The target is a fibronectin type III domain protein from Acetobacteraceae; the stretch used here may be one domain of it.

Target sequence: MLNGTPLLPQSGQREFAAEVSWDLPSLAPGATSLIDVTVSGARAGDLAEASLVSSTRFIELDAAVWSNNTVRVMARNISAATFDLAEATLSVGVAKRRVP

Starting binder, a minibinder of 65 residues: QSQPISEEDLQQFKEEMERMKRMVANYIASSTGSPEEVKKMDTEFQKNMAEMLEELKEELQEQQQ

Computed backbone of the complex, before any changes:
């Protein structure tokens, strides 16, 4: 069993991650909602991704680093009906671009 | 032998900037917010993009050998 000795950022694909509870508002068709998630270490050019633990085909997610240490996630109701999802866990990941 | 940020790093930065632009455009197109709120988001977007680009430029200069 090896200890996890951190030397430098060397795992770039999921080095920074967070989970938050998101109580999405009721969304009319095509409506969007935003949430800002603190992900320490997130910087411009990092790849951001997000998923809901309780996935649904009615909600499309998009994610990007909005400012330093902040990933902004947008949910959009892509269905034709008003959608009111119960509070869900949002998982956010950032893969670092190479930095010194 | 240089130690610059690679072309792949720069391309990734450009791609993430485009994703952020698309997110703002999608929000504006689907927004139920007031025109003032939409303008504020666009202004904040432009400011954040400029700040992050400037930081990238500084990082590139500091990695110059």
């Amino acid at each position: 069993m090896l200890n996890g000795t951190p030397l430098l950022p060397q795992s770039g694909q999921r080095e920074f991650a967070a989970e938050v509870s998101w109580d999405l508002p009721s969304l009319a068709p095509g409506a969007t909602s935003l949430i800002d998630v603190t992900v320490s270490g997130a910087r411009a050019g990092d790849l951001a991704e997000a998923s809901l633990v309780s996935s649904t085909r009615f909600i499309e997610l998009d994610a990007a680093v909005w400012s330093n240490n902040t990933v902004r996630v947008m949910a959009r109701n892509i269905s034709a009906a008003t959608f009111d999802l119960a509070e869900a866990t949002l998982s956010v990941g950032v893969a670092k671009r190479r930095v010194p | 032998q240089s130690q610059p940020i690679s072309e792949e790093d720069l391309q990734q930065f450009k791609e993430e900037m485009e994703r952020m632009k698309r997110m703002v455009a999608n929000y504006i197109a689907s927004s139920t917010g007031s025109p003032e709120e939409v303008k504020k988001m666009d202004t904040e977007f432009q400011k954040n993009m400029a700040e992050m680009l400037e930081e990238l430029k500084e990082e590139l200069q500091e990695q110059q050998q």

Every structure and every outcome described here is computed, and none has been measured at the bench.

The first variant carries two replacements in the binder's helix 1: Q to E at position 12 and Y to F at position 27. Q12 makes only light contact with the target's G45 and R97, while Y27 rests against the target's L34. Applied to the current lead, the pair is predicted to be binding-neutral. E12 keeps a light contact with R97, F27 still covers L34, and the binder's S30 now also packs against the target's T32. Phenylalanine keeps the aromatic ring, which is probably what L34 needs. The current lead stays as it is.

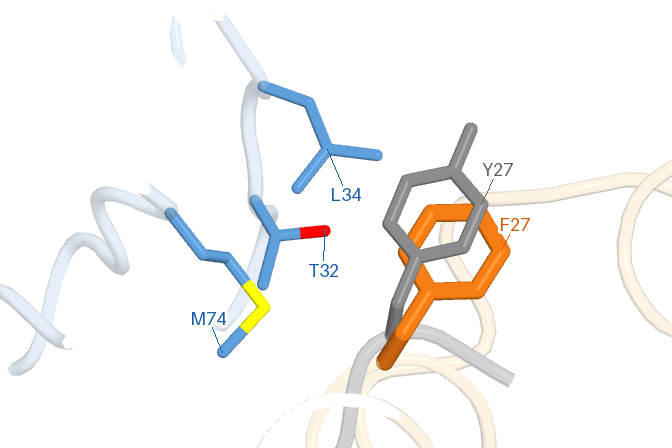
Close-up of Y to F at position 27, with the old side chain in gray, the new one in orange and the target's T32, L34 and M74 in blue. In every panel, a dashed line is a polar contact in that particular model; the text counts only contacts that most of the models share.

The next variant again has Y to F at position 27, now with N to M at position 48 in helix 2. In the lead, Y27 packs against the target's L34, and the N48 side chain hydrogen-bonds to the backbone of the target's W66. Introducing these two replacements into the binder is predicted to lower its affinity for the target. The model does not settle on a trustworthy placement, so no new contacts can be read. Methionine's side chain cannot replace asparagine's hydrogen bond, a likely part of the loss. The lead is unchanged.

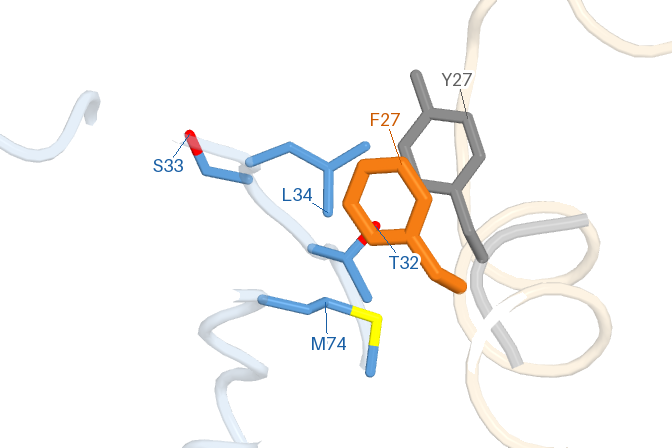
Close-up of Y to F at position 27, the variant laid onto the earlier design's pose, with the target's T32, S33, L34 and M74.

Now Y to F at position 27 is tried alone, against the same L34 contact. This variant is likely to bind the target about as well as the current lead, by prediction. F27 still packs against L34, S30 gains contact with the target's T32, and N48 adds packing against W66. The tyrosine hydroxyl seems to matter little here, which points to the position 48 replacement as the source of the previous variant's loss. The lead is retained.

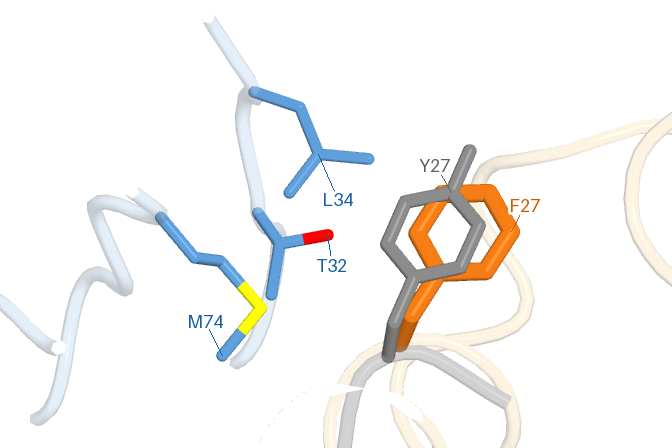
Close-up of Y to F at position 27, made alone, with the target's T32, L34 and M74.

Two helix 2 replacements follow: M to L at position 41 and F to Y at position 45. M41 packs against the target's L34, and F45 lies against the target's W66. Under this pair, the interface with the target is predicted to become weaker. The new side chains have no reliably modelled position. Tyrosine brings a polar hydroxyl to a greasy contact, which may be unwelcome, but the two replacements cannot be judged separately. The lead does not change.

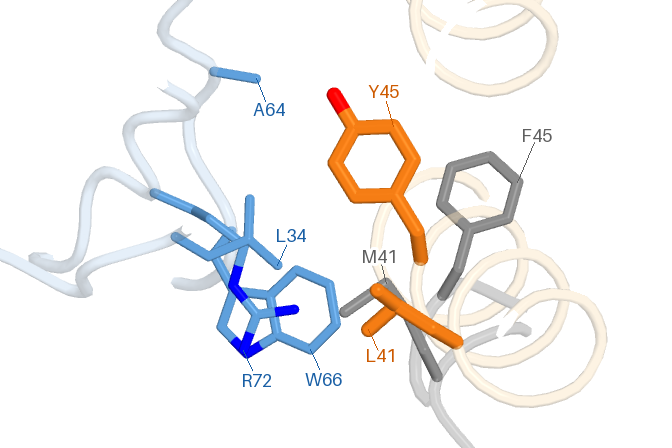
Close-up of M to L at position 41 and F to Y at position 45, with the target's L34, A64, W66 and R72.

This variant combines R to D at position 19 in helix 1 with F to R at position 45 in helix 2. R19 makes slight contact with the target's L47 and A63; F45 packs against W66. Applied to the current lead, the pair is predicted to disfavor binding. The modelled complex is too uncertain to show what D19 and R45 touch. Swapping a nonpolar ring for a charged chain beside W66 probably hurts, though the change at position 19 may share the blame. The lead stands.

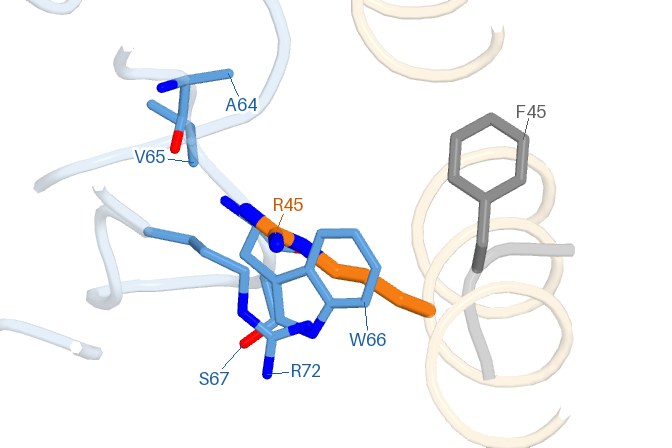
Close-up of F to R at position 45, the variant laid onto the earlier design's pose, with the target's A64, V65, W66, S67 and R72.

A single replacement comes next: N to I at position 48, where the asparagine side chain hydrogen-bonds to the backbone of the target's W66. Introducing it into the binder is predicted to lower its affinity for the target. I48 has no dependable placement in the model. Isoleucine is nonpolar and cannot make that hydrogen bond with its side chain, the simplest explanation for the loss. The lead remains.

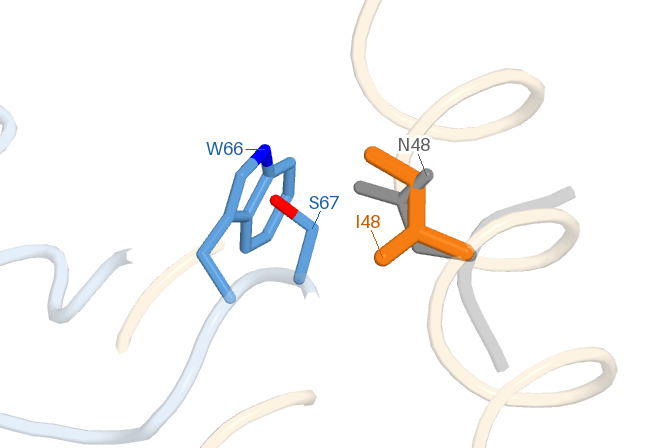
Close-up of N to I at position 48, the variant laid onto the earlier design's pose, with the target's W66 and S67.

Two positions change to asparagine: M to N at position 23 in helix 1 and E to N at position 55 in helix 2. M23 packs against a broad patch of the target, D62, A63, A64, R72 and M74, while E55 hydrogen-bonds to the target's N68. This variant is likely to bind the target less avidly than the current lead, by prediction. Neither new side chain is placed with confidence. Asparagine is shorter and more polar than methionine, so it probably covers the patch poorly; the share due to position 55 is unknown. The lead is kept.

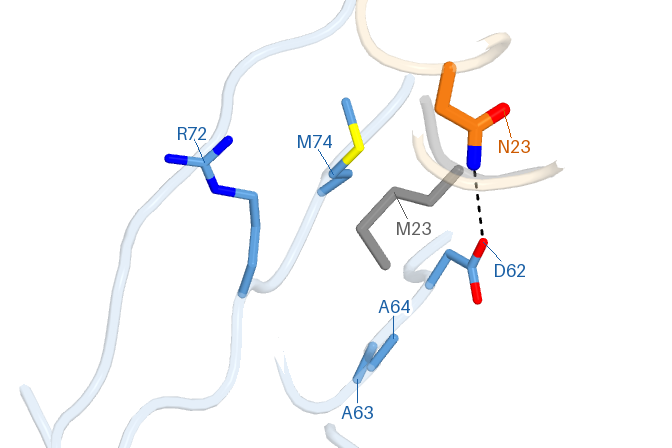
Close-up of M to N at position 23, with the target's D62, A63, A64, R72 and M74.

The next pair is E to Q at position 8, near the start of helix 1, and Q to L at position 64, near the end of helix 2. Neither original side chain has a lasting contact with the target. Under these replacements, the interface with the target is predicted to become stronger. Yet Q8 and L64 also lack steady target contacts, and M23 even loses its packing against A64. The contacts do not explain the gain, and neither replacement can be credited alone. Both are carried forward in the new current lead.

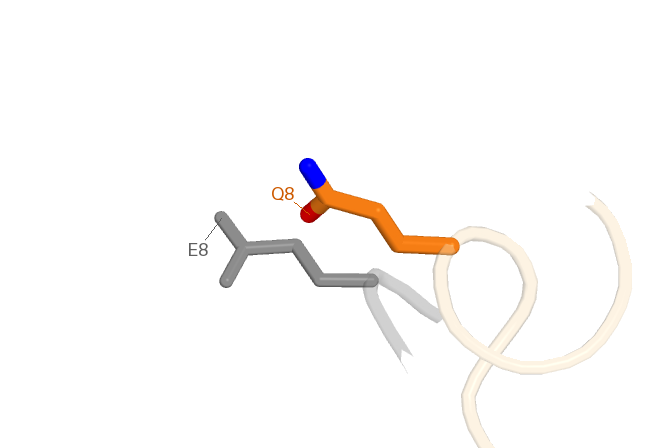
Close-up of E to Q at position 8, where no target residue is close enough to be drawn.

On this lead, D to W at position 9 in helix 1 is paired with N to T at position 48 in helix 2. D9 lightly touches the target's R97; N48 hydrogen-bonds to the backbone of W66. Applied to the current lead, the pair is predicted to disfavor binding strongly. No contacts can be trusted for W9 or T48. Threonine is polar but shorter than asparagine, so it may fail to reach W66, while the effect of the bulky tryptophan remains unresolved. The lead is not replaced.

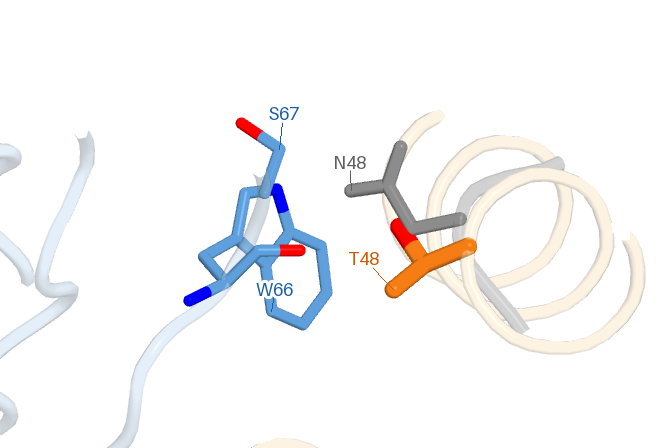
Close-up of N to T at position 48, the variant laid onto the earlier design's pose, with the target's W66 and S67.

A lone replacement in helix 1 follows: E to N at position 16. E16 packs against the target's G45, D46 and L47. Introducing asparagine here is predicted to raise the binder's affinity for the target by a large margin. N16 packs instead against A64 and V65, and its side chain hydrogen-bonds to the backbone of V65. Nearby, Q12 and E15 gain packing against L47, and R22 forms a salt bridge with the target's D62. A compact, neutral amide probably suits this spot better than a longer, charged side chain. N16 is carried forward in the new lead.

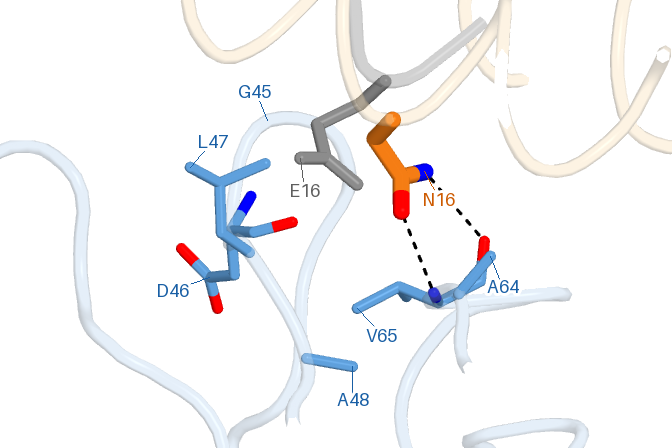
Close-up of E to N at position 16, with the target's G45, D46, L47, A48, A64 and V65.

Next come R to F at position 22 in helix 1 and F to L at position 45 in helix 2. R22 holds its salt bridge with the target's D62, and F45 packs against W66. This variant is likely to bind the target far less avidly than the current lead, by prediction. F22 packs against M74, L45 still touches W66, and D9 gains a salt bridge with R97. In exchange, F13 loses G45, E15 loses L47 and N16 loses its packing against V65. The uncharged F22 cannot keep the salt bridge, a plausible cost, but the replacements are not separated. The lead holds.

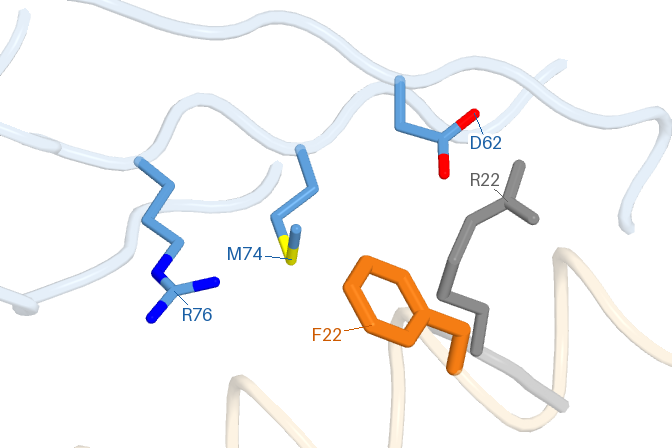
Close-up of R to F at position 22, with the target's D62, M74 and R76.

This variant has P to D at position 4, in the loop before helix 1, and S to M at position 30, in helix 1. P4 has no steady contact with the target. S30 packs against the target's A31 and T32 and hydrogen-bonds to T32. Under these replacements, the interface with the target is predicted to become much weaker. The model gives no reliable position for either new residue. Methionine's side chain cannot make serine's hydrogen bond, which may contribute; the role of D4 is unclear. The lead carries on unchanged.

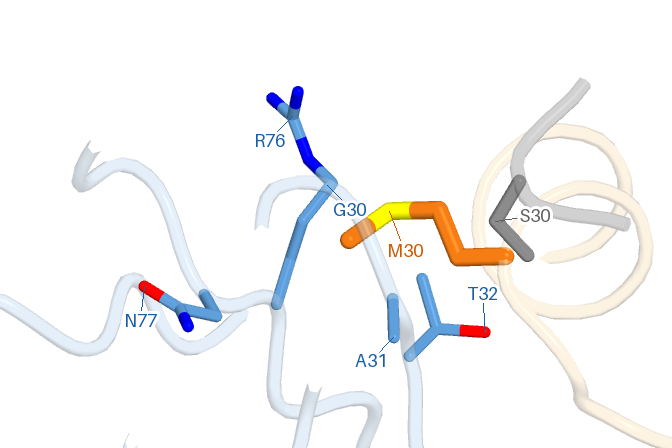
Close-up of S to M at position 30, the variant laid onto the earlier design's pose, with the target's G30, A31, T32, R76 and N77.

Two methionines become tryptophan: M to W at position 23 in helix 1 and at position 52 in helix 2. M23 covers the target's D62, A63, A64, R72 and M74; M52 packs against A44, V65, W66 and S67. Applied to the current lead, the pair is predicted to disfavor binding strongly. W23 gives up A63 but adds L34, W66 and a hydrogen bond to the backbone of D62, and W52 keeps all four of its neighbors. N16 gains G45, while Q12 and E15 lose L47 and F13 loses G45. The extra bulk may disturb the surrounding fit, though these contacts alone do not account for so large a loss. The methionines stay.

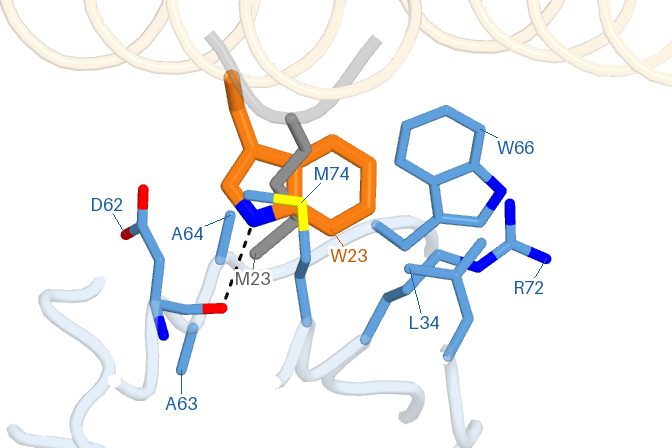
Close-up of M to W at position 23, with the target's L34, D62, A63, A64, W66, R72 and M74.

A single change in helix 1 puts F to E at position 13, where the phenylalanine packs against the target's A44 and G45. Introducing it into the binder is predicted to lower its affinity for the target by a large margin. E13 has no well-defined modelled contacts. A charged side chain probably makes a poor substitute for a nonpolar ring against these small residues. F13 remains in the lead.

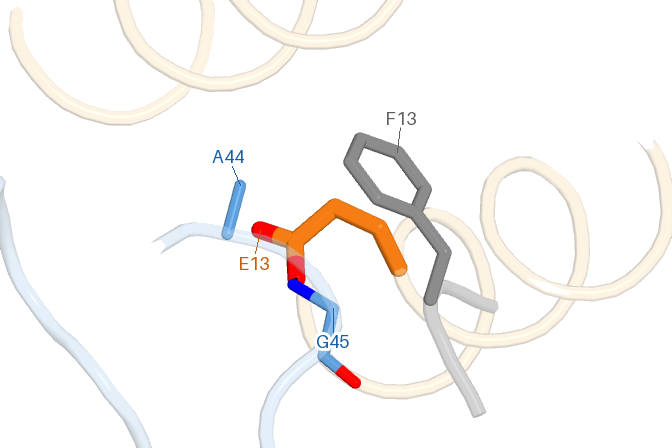
Close-up of F to E at position 13, with the target's A44 and G45.

Another single replacement in helix 1 is R to K at position 19. The R19 side chain hydrogen-bonds to the backbone of the target's A48 and A63. This variant is likely to bind the target less avidly than the current lead, by prediction. K19 keeps both hydrogen bonds and adds packing against A64, while E15 loses its contact with L47. Lysine has fewer hydrogen-bonding groups than arginine, which may make it a weaker anchor, but the contacts explain the loss only partly. R19 is retained.

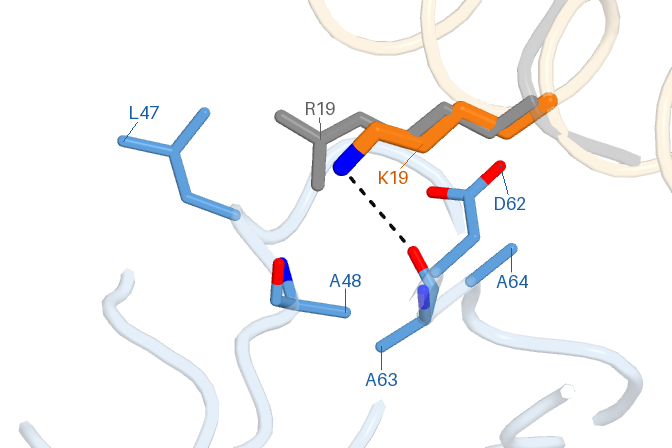
Close-up of R to K at position 19, with the target's L47, A48, D62, A63 and A64.

Here D to N at position 9 in helix 1 is joined by T to S at position 32, in the loop between the helices. D9 packs against the target's R97. The binder's T32 hydrogen-bonds to both the backbone and the side chain of the target's own T32. Under these replacements, the interface with the target is predicted to become stronger. N9 keeps its packing and adds hydrogen bonds to the backbone and side chain of R97; S32 preserves both of the old hydrogen bonds. Q12 gains a hydrogen bond to the backbone of A95, F13 reaches R97 and N16 regains G45, while E55 loses N68. The new bonds from N9 may help, but the pair is not split. Both replacements enter the new current lead.

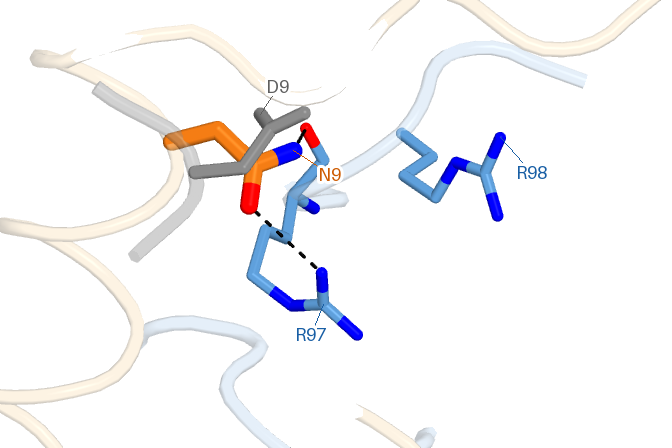
Close-up of D to N at position 9, with the target's R97 and R98.

The following variant makes F to R at position 13 in helix 1 and F to D at position 45 in helix 2. F13 now packs against the target's A44, G45 and R97, and F45 against W66. Applied to the current lead, the pair is predicted to disfavor binding strongly. Neither charged side chain is modelled with enough certainty to list its contacts. R13 would bring positive charge close to the like-charged R97, a probable penalty, and D45 removes a nonpolar ring; their shares cannot be told apart. The lead is unaffected.

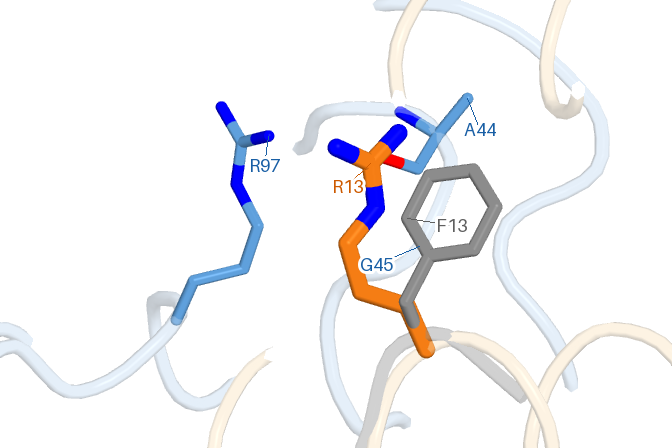
Close-up of F to R at position 13, with the target's A44, G45 and R97.

Position 16 is revisited with N to K. N16 packs against the target's G45, A64 and V65, and its side chain hydrogen-bonds to the backbone of V65. Introducing lysine into the binder is predicted to lower its affinity for the target by a large margin. K16 has no trustworthy placement. Its longer, charged chain probably does not fit where the compact amide does. N16 stays.

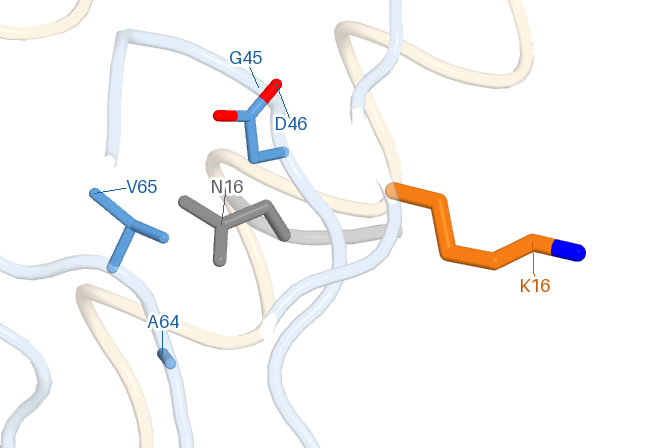
Close-up of N to K at position 16, the variant laid onto the earlier design's pose, with the target's G45, D46, A64 and V65.

The best design overall is therefore the lead that carries Q8, N9, N16, S32 and L64. It is predicted to bind far more strongly than the starting binder.

Final binder: QSQPISEQNLQQFKENMERMKRMVANYIASSSGSPEEVKKMDTEFQKNMAEMLEELKEELQEQLQ

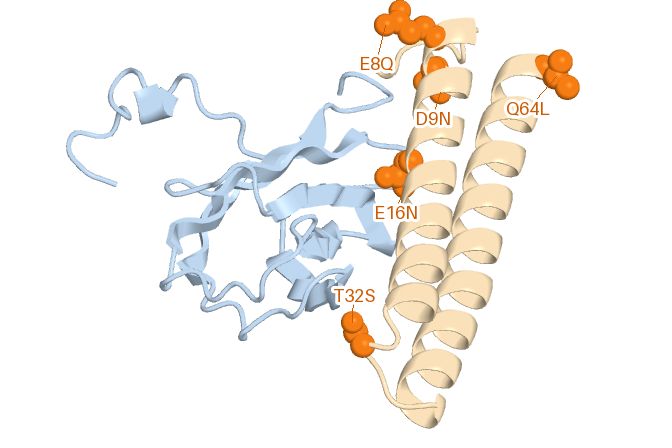
The whole final complex, with the target in pale blue, the binder in pale orange and the side chains that differ from the start shown as orange spheres.

The predictions favor a two-helix binder that sets nonpolar side chains against the target's exposed hydrophobic patches and places polar groups where they can hydrogen-bond at the edges of strands and loops. Position 16 gives the clearest lesson: compact, neutral asparagine is favored over both glutamate and lysine, each comparison made by a single replacement. At position 48, asparagine's hydrogen bond to the backbone of W66 looks worth protecting. Isoleucine alone weakens predicted binding, and methionine and threonine do no better in pairs.

Position 13 wants a nonpolar ring against A44 and G45; glutamate alone is strongly disfavored, and arginine fares badly in a pair. Position 45 appears to want phenylalanine against W66, since tyrosine, arginine, leucine and aspartate all come with losses, though always beside a second replacement. Position 27 accepts tyrosine or phenylalanine against L34. Methionine at position 23 remains the favored cover for the patch around A63 and M74, with asparagine too small and polar and tryptophan perhaps too bulky, but both were tested only in pairs.

Arginine at position 19 is favored over lysine, and at position 22 it offers a salt bridge to D62 that is probably worth keeping. Small hydroxyl side chains at positions 30 and 32 suit the hydrogen bonds to the target's T32. Asparagine at position 9 looks promising beside R97, although its benefit is not separated from that of S32. The gain that came with Q8 and L64 remains unexplained by contacts. What the predictions advise against is charge at position 13, nonpolar side chains at position 48, and long charged ones at position 16.